# Binder design against an Enterobacterales response regulator

The target is a response regulator from Enterobacterales.

Target sequence: MNLNSGLLWMRKKFLIDEKVIFDSNKMILANNNKIIKISESESNLLLAFYQGIYKKEDIINFVWKNRAGCVSESSYYKLINQIRNNFTLIGLNADDIVTRPRIGISLTVTLEPIVTEETTPYESSKRVREYKGSTTKNNF

Starting binder sequence: NEKKRIAKAIKKILRKLRRKKDLTEKEHRLYKKSLFFLNVYRLSGDDDFFDGGMEYFREFLRELEETAAAQ

Predicted starting complex, target first:
């Protein structure tokens, strides 16, 4: 919740489905082979998913903030189509973003912050000792 | 720059170690994460990914050492 809490938020980097980097500050998606630029609205949509926001009205308020009252239905669905297209382009699946009829949308793959601070940078990008075998979905 | 040369050398070492052996599942994950972060470093120039890739590389070497000691 607190945007200034922890160094993790200040770095604003996430791992999607354990294979794609999302950098919310630079507004990019990256895989092993390429980087693509996404819009500010797309970046905000991914941040909304990270915060557990899934209802259409709440997504619109989060993504467009004080301009939410001016957002048309078509702008909302255009945003969804844009991020789905970029998911496909970067090697994710458009279907990872699932429409929930009459409710909103949600992300069905992991979106986890890349932990870069717990102690000094030399000792970890971290939680490396937190291997819970192959079941953990927190990055690493 | 120096970090780019180091990243390139480490990726070469990672690939050599990958070819030589039967990695455990954990070793394989660390290998892939290290390589991934170093590739993103090369594409982006963002030092955070160099640092993360180096950390995964150190963990990979540690895991290899622990596996060897257990045998």
């Amino acid at each position: 919740m607190n945007l200034n809490s922890g160094l993790l938020w200040m770095r604003k980097k996430f791992l999607i489905d354990e294979k794609v980097i999302f950098d919310s500050n630079k507004m990019i998606l990256a895989n092993n082979n390429k980087i693509i630029k996404i819009s500010e609205s797309e970046s905000n949509l991914l941040l909304a998913f990270y915060q557990g926001i899934y209802k259409k009205e709440d997504i619109i308020n989060f993504v467009w903030k004080n301009r939410a009252g001016c957002v048309s239905e078509s702008s909302y669905y255009k945003l969804i189509n844009q991020i789905r297209n970029n998911f496909t382009l970067i090697g994710l699946n458009a279907d990872d973003i699932v429409t929930r009829p009459r409710i909103g949308i949600s992300l069905t793959v992991t979106l986890e912050p890349i932990v870069t601070e717990e102690t000094t940078p030399y000792e970890s990008s971290k939680r490396v000792r937190e291997y819970k075998g192959s079941t953990t979905k927190n990055n690493f | 720059n120096e970090k780019k040369r180091i990243a390139k050398a480490i990726k070469k070492i990672l690939r050599k170690l990958r070819r030589k052996k039967d990695l455990t599942e954990k070793e394989h994950r660390l290998y892939k994460k290290s390589l991934f972060f170093l590739n993103v470093y090369r594409l982006s120039g963002d030092d955070d990914f160099f640092d993360g890739g180096m950390e995964y590389f150190r963990e990979f070497l540690r895991e290899l050492e622990e596996t060897a000691a257990a045998q």

All structures and binding outcomes here are computed predictions, so experiments might show something different.

## L43M + E59Y

After L43M + E59Y, does the binder hold the target more or less avidly?

Result: More avidly, the prediction suggests, and both swaps are kept. In binder helix 2, Met43 lies against target Asn33, Lys34 and Ile35, as leucine did. In helix 3, Tyr59 reaches target Glu117, whereas glutamate had no stable partner. Shedding a negative charge near Glu117 may help, but the pose shifts and neither swap is tested alone.

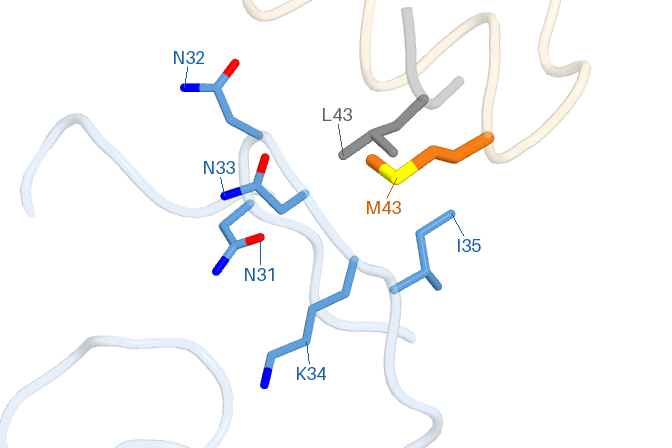
L43M beside target Asn33, Lys34 and Ile35, with the old side chain gray, the new one orange and target residues blue. Here and below, any dashes link polar atoms that lie close in one sampled model; the description keeps to bonds found in a majority of the models.

## K21L + E55A

Is the K21L + E55A variant a better binder than the best design so far?

Result: No, they are predicted to be on par, and the swaps are dropped. Binder loop position 21 makes no lasting contact either way. In helix 3, Glu55 only grazes target Trp9 and Thr116, and alanine still grazes Thr116, so little seems at stake.

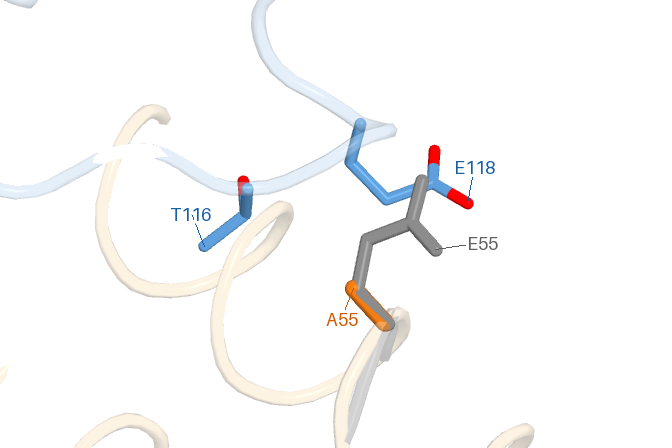
E55A near target Thr116 and Glu118, with the old binder laid onto the new pose.

## K26R + N39Y

In what direction, if any, would K26R + N39Y move binding?

Result: Sharply downward, by prediction. Both swaps sit in binder helix 2, where Lys26 has no steady partner and Asn39 hydrogen-bonds to target Asn32. The variant finds no reliable pose, perhaps because bulky tyrosine cannot reproduce that short polar link.

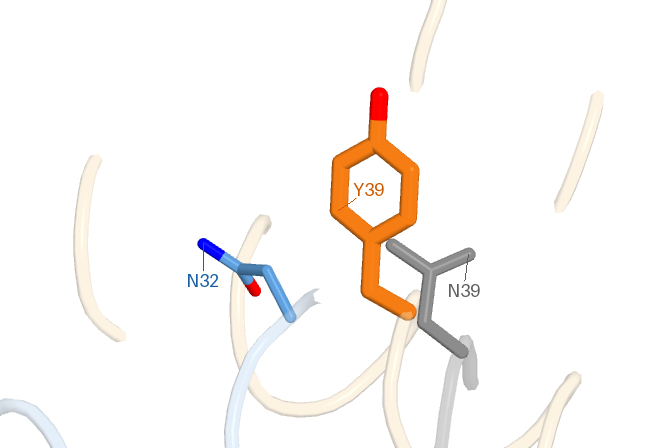
N39Y beside target Asn32.

## V40S + Y59H

Would V40S + Y59H likely compromise the binder's hold?

Result: Yes, the predicted hold is far weaker. Binder Val40 nestles against target Ile21 and Ala30, a nonpolar spot that probably suits serine poorly. Histidine also replaces the ring resting on target Glu117, and with no dependable pose, either swap could be responsible.

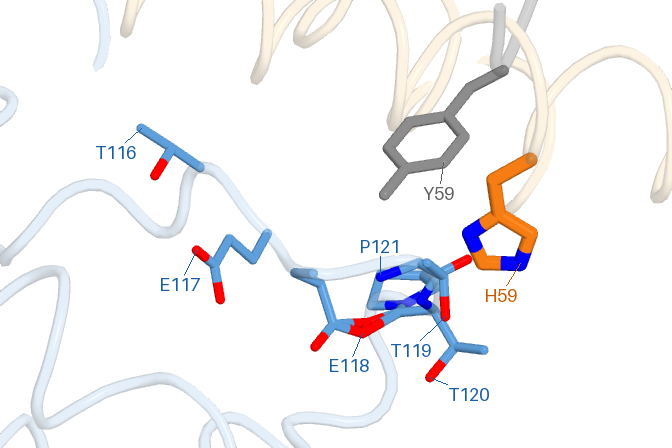
Y59H beside the target stretch from Thr116 to Pro121.

## D46E + F49E

How does D46E + F49E change affinity for the target?

Result: It greatly lowers predicted affinity, leaving no convincing pose. Binder loop residue Asp46 forms salt bridges with target Lys13 and Lys26, while Phe49 in helix 3 presses against target Met10, Lys13 and Ile21. Glutamate preserves the charge at 46, but at 49 it puts a charge against nonpolar surface, plausibly the greater cost.

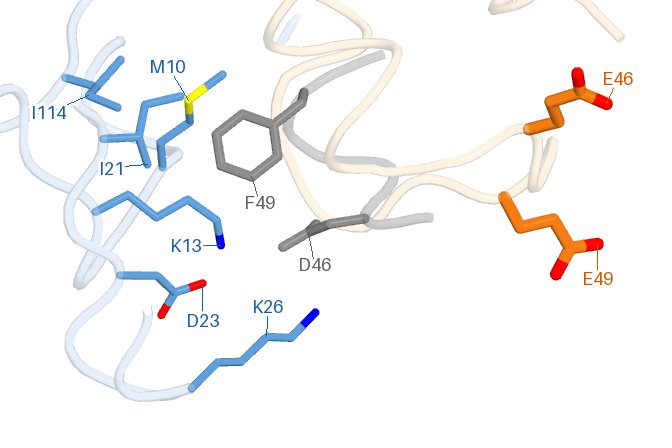
F49E and D46E laid onto the earlier pose, near target Met10, Lys13, Ile21 and Lys26.

## F36Q + D48N

After F36Q + D48N, is binding more or less avid?

Result: Far less avid, as modelled. Binder Phe36, in helix 2, touches target Lys19, Ile21, Asn31 and Asn32. Binder Asp48, in helix 3, meets target Met10 and pairs with the charge of Lys13. Two neutral amides remove both a hydrophobic ring and a negative charge, which may explain why no clear pose emerges.

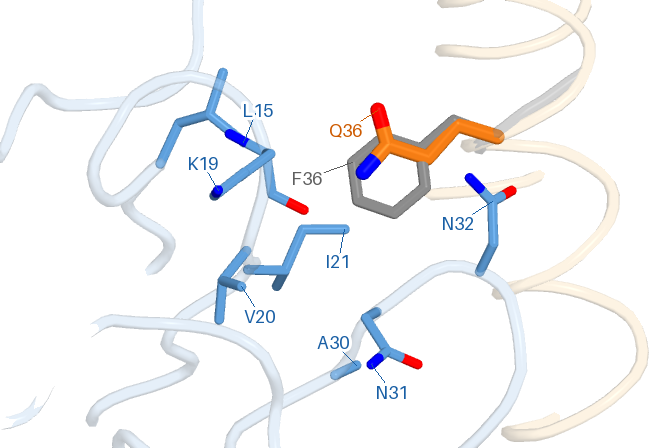
F36Q laid onto the earlier pose, among target Lys19, Ile21, Asn31 and Asn32.

## F49A + Y59Q

Does F49A + Y59Q make a better binder than the best design so far?

Result: No, a far poorer one is predicted, with no trustworthy pose. Alanine probably leaves a gap where binder Phe49 covered target Met10, Lys13 and Ile21, although losing the tyrosine against target Glu117 may also matter.

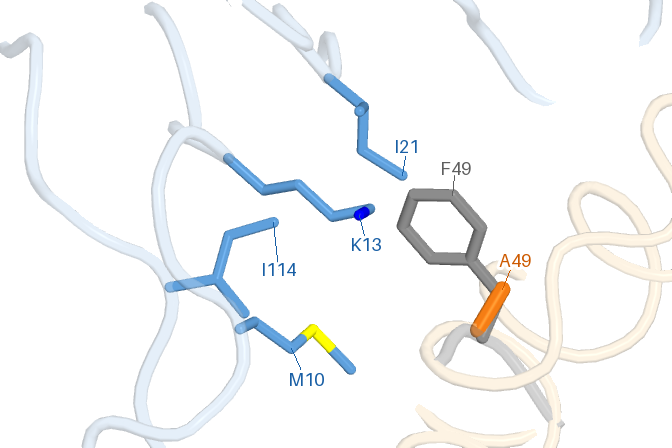
F49A laid onto the earlier pose, facing target Met10, Lys13 and Ile21.

## F36P + D48N

Which way, if any, would F36P + D48N move binding?

Result: Steeply downward, in the computation, and the binder's placement becomes uncertain. Proline removes the ring lying on target Ile21 and may distort binder helix 2. Asparagine at binder position 48 again cannot form the salt bridge to target Lys13.

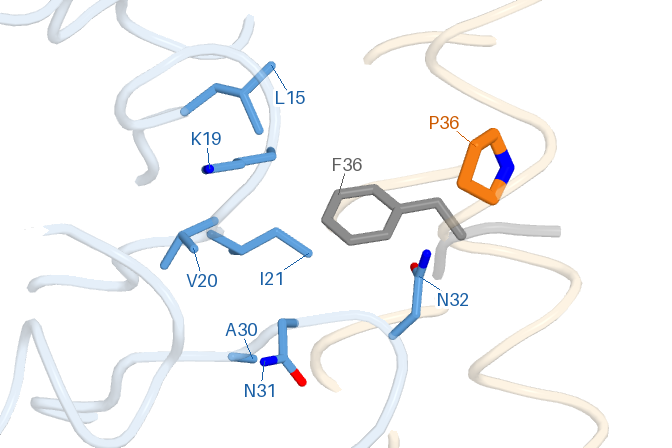
F36P near target Lys19, Ile21, Asn31 and Asn32.

## K33Y + N39M

Would K33Y + N39M be likely to loosen the binder's grip?

Result: Yes, a large loss is predicted. Binder Tyr33 reaches target Ile114, where lysine had no steady contact, but binder Met39 touches target Asn32 without the former hydrogen bond. As the pose shifts, binder Asp46 also loses its salt bridge to target Lys13. The added packing apparently cannot make up for these polar links.

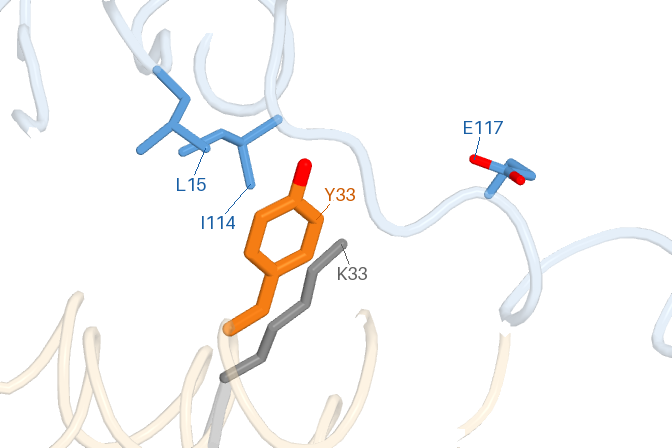
K33Y near target Leu15, Ile114 and Glu117.

## F36L + F49K

What does F36L + F49K do to affinity?

Result: Predicted affinity falls a long way, and no pose is secure. Leucine keeps binder position 36 hydrophobic, whereas lysine at 49 would bring a positive charge against target Ile21 and Lys13. Chemistry makes the lysine the likelier cause, though this pair cannot prove it.

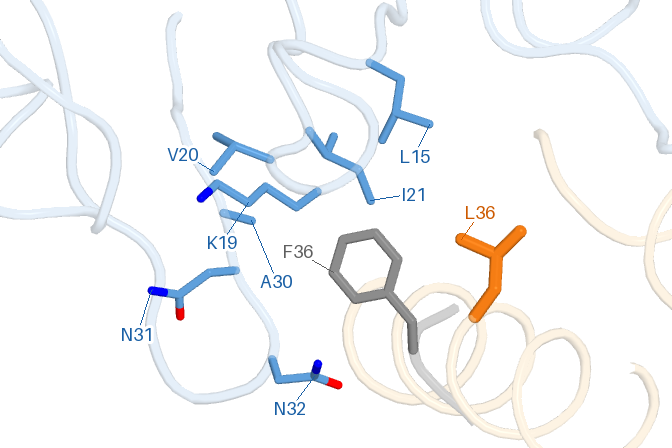
F36L laid onto the earlier pose, beside target Lys19, Ile21, Asn31 and Asn32.

## E55F + Y56R

With E55F + Y56R, does the binder bind more or less avidly?

Result: Much less avidly, the prediction suggests. Binder Tyr56, in helix 3, hydrogen-bonds to the backbone of target Val115 and leans on Thr116, while arginine merely brushes target Ile114 and Val115. In the shifted pose, binder Phe55 finds no steady partner and Phe49 leaves target Met10, so the losses seem to go uncompensated.

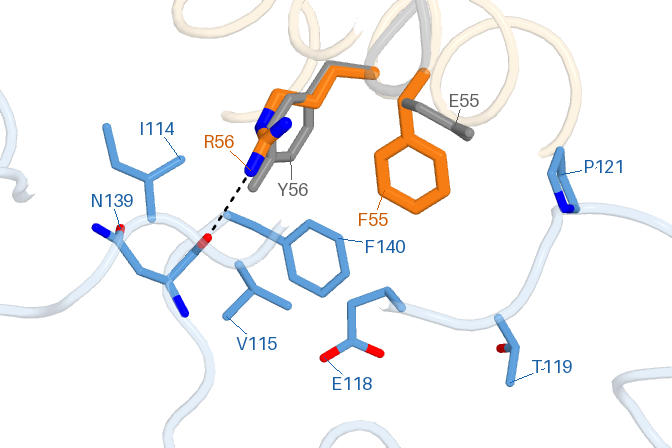
Y56R and E55F near target Ile114 and Val115, with the old binder laid onto the new pose.

## R29L + F49V

Is the R29L + F49V variant the better binder?

Result: No, it is modelled as far poorer and cannot be reliably placed. Binder Arg29, in helix 2, has no stable target contact, which points toward position 49. Valine is hydrophobic but probably too short to span target Met10, Lys13 and Ile21 as phenylalanine does.

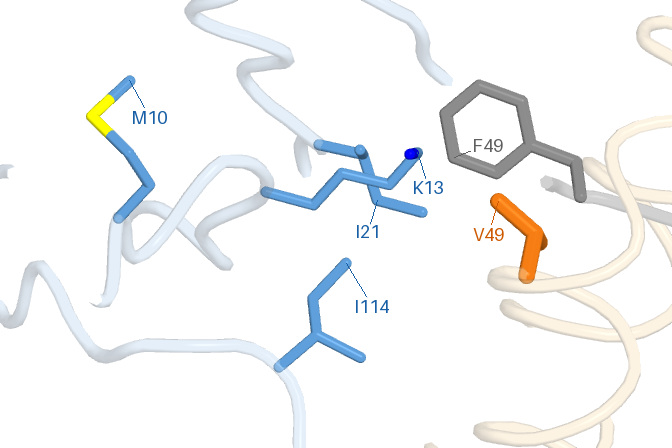
F49V facing target Met10, Lys13 and Ile21.

## F36R + D48A

In what direction, if any, would F36R + D48A shift binding?

Result: Far downward, by prediction, with no settled pose. Binder Arg36 would bring positive charge near target Lys19, while alanine removes the acid paired with target Lys13. Both seem ill suited to this lysine-bearing surface.

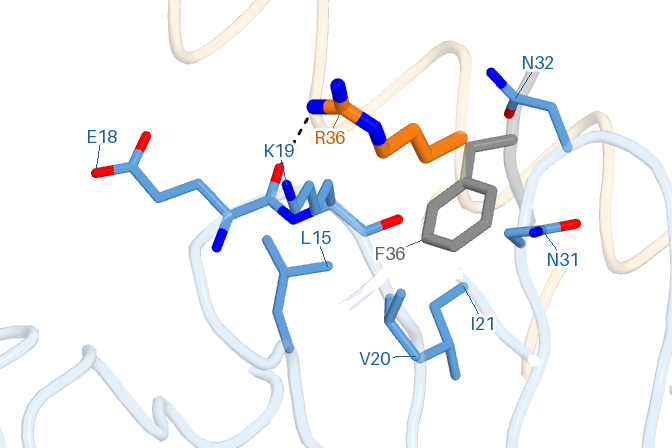
F36R near target Glu18, Lys19 and Ile21.

## F37I + Y56N

Would F37I + Y56N likely compromise the hold on the target?

Result: Yes, the computed hold is much weaker and the pose unresolved. Binder Phe37, in helix 2, bridges target Ile21 and Ile114, while binder Tyr56 reaches the backbone of target Val115. The smaller replacements may fall short of these partners.

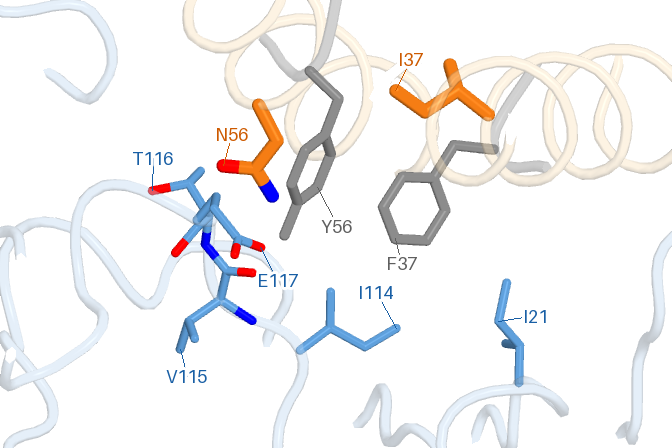
Y56N and F37I laid onto the earlier pose, near target Ile21, Ile114 and Val115.

## L35M + F36L

How does L35M + F36L change affinity?

Result: It raises predicted affinity, and both swaps are kept. Binder Leu36 retains the ring's partners, target Lys19, Ile21, Asn31 and Asn32, while Met35 only skims Asn32, as leucine did. The pose shifts, and binder Lys33 gains contact with target Leu15 and a salt bridge to Glu18, possibly the source of the gain. This also strengthens the suspicion that lysine caused the loss in F36L + F49K.

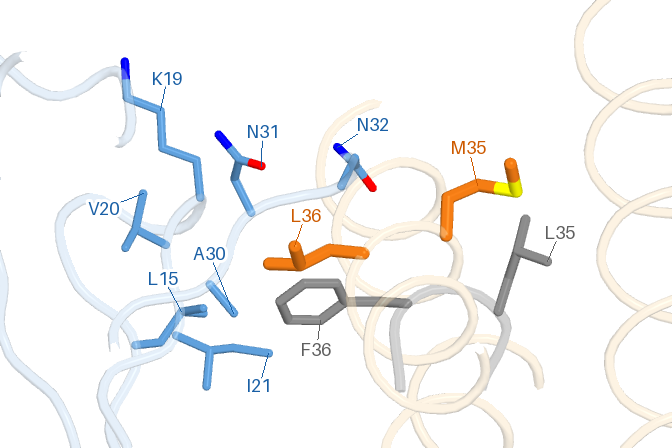
F36L and L35M beside target Lys19, Ile21, Asn31 and Asn32.

## L36F + R42E

After L36F + R42E, is the target bound more or less avidly?

Result: Less avidly, as modelled. The restored binder Phe36 touches target Leu15 instead of Lys19, and binder Lys33 loses its links to Leu15 and Glu18. In helix 2, Glu42 gives up arginine's faint contact with target Asn32. This fits a preference for leucine at 36, although the charge reversal may contribute.

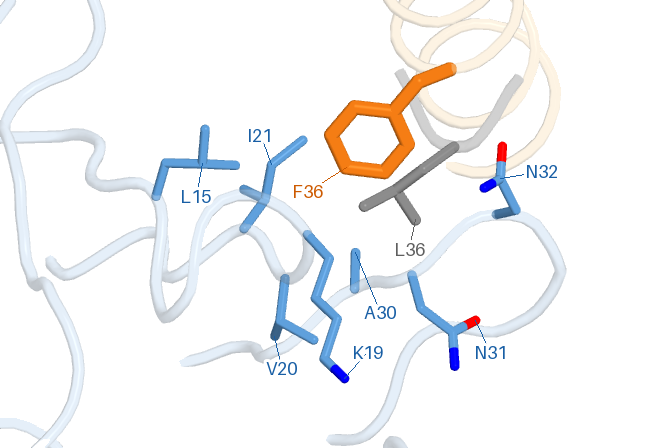
L36F among target Leu15, Lys19, Ile21 and Asn32.

## N1M + Y59M

Is N1M + Y59M an improvement on the best design so far?

Result: Yes, it is predicted to bind better, and both swaps are kept. Binder position 1 has no steady contact before or after. Tyr59 by now only grazes target Glu117, whereas Met59 settles on target Thr116. Binder Phe37, Asp51 and Glu55 also gain contact with target Trp9, which may outweigh losing the salt bridge to target Glu18.

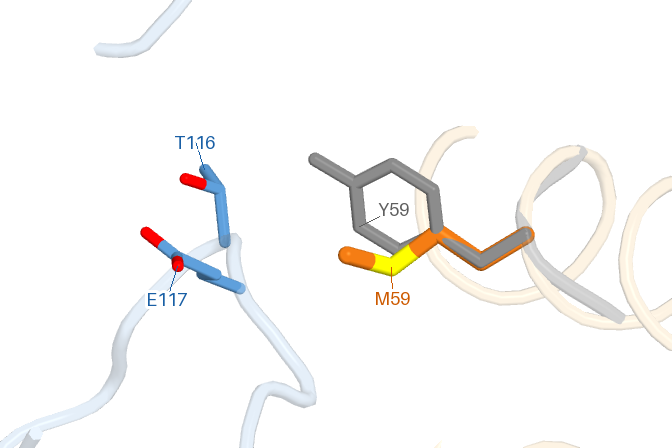
Y59M near target Thr116 and Glu117, with the old binder laid onto the new pose.

## K33V + Y56T

Which way, if any, would K33V + Y56T move binding?

Result: Predicted binding stays about level, and the swaps are dropped. Binder Val33 touches target Leu15 as lysine did. Thr56 loses tyrosine's contact with target Trp9, as do binder Phe37 and Glu55. New contacts from binder Leu36 to target Val20 and binder Phe37 to target Lys13 may compensate.

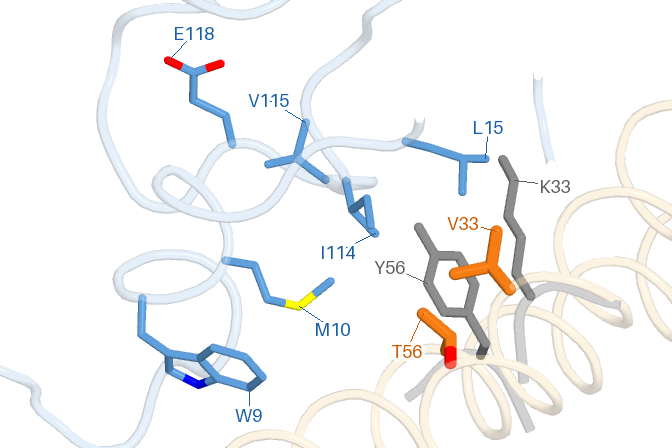
K33V and Y56T near target Trp9, Leu15 and Val115.

## What this target wants from a binder

The best design overall carries N1M + L35M + F36L + L43M + E59M. It is predicted to bind far better than the start, and its interface is modelled with confidence.

Final sequence: MEKKRIAKAIKKILRKLRRKKDLTEKEHRLYKKSMLFLNVYRMSGDDDFFDGGMEYFRMFLRELEETAAAQ

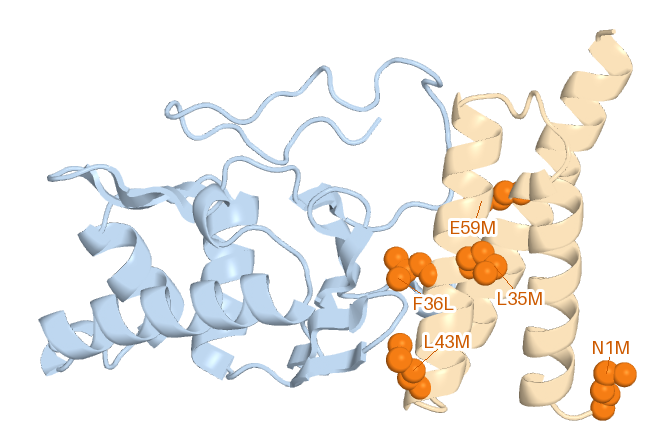
The final complex, with the target pale blue, the binder pale orange and side chains that differ from the start as orange spheres.

The predictions favor a hydrophobic core on and around target Ile21, built from binder Leu36, Phe37, Val40 and Phe49. At the edges they favor designs with methionine at 43, against target Asn33 to Ile35, and at 59, against target Thr116. They also favor a small hydrogen-bonding side chain at 39 for target Asn32, and acids at 46 and 48 for target Lys13 and Lys26. Binder positions 33, 55 and 56 tolerate some smaller residues, depending on the surrounding design.

Because every swap comes paired, these preferences are inferences. Together, the predictions argue against charged or polar residues in the core, smaller side chains at 49, proline at 36, bulk at 39 and loss of the negative charge at 48.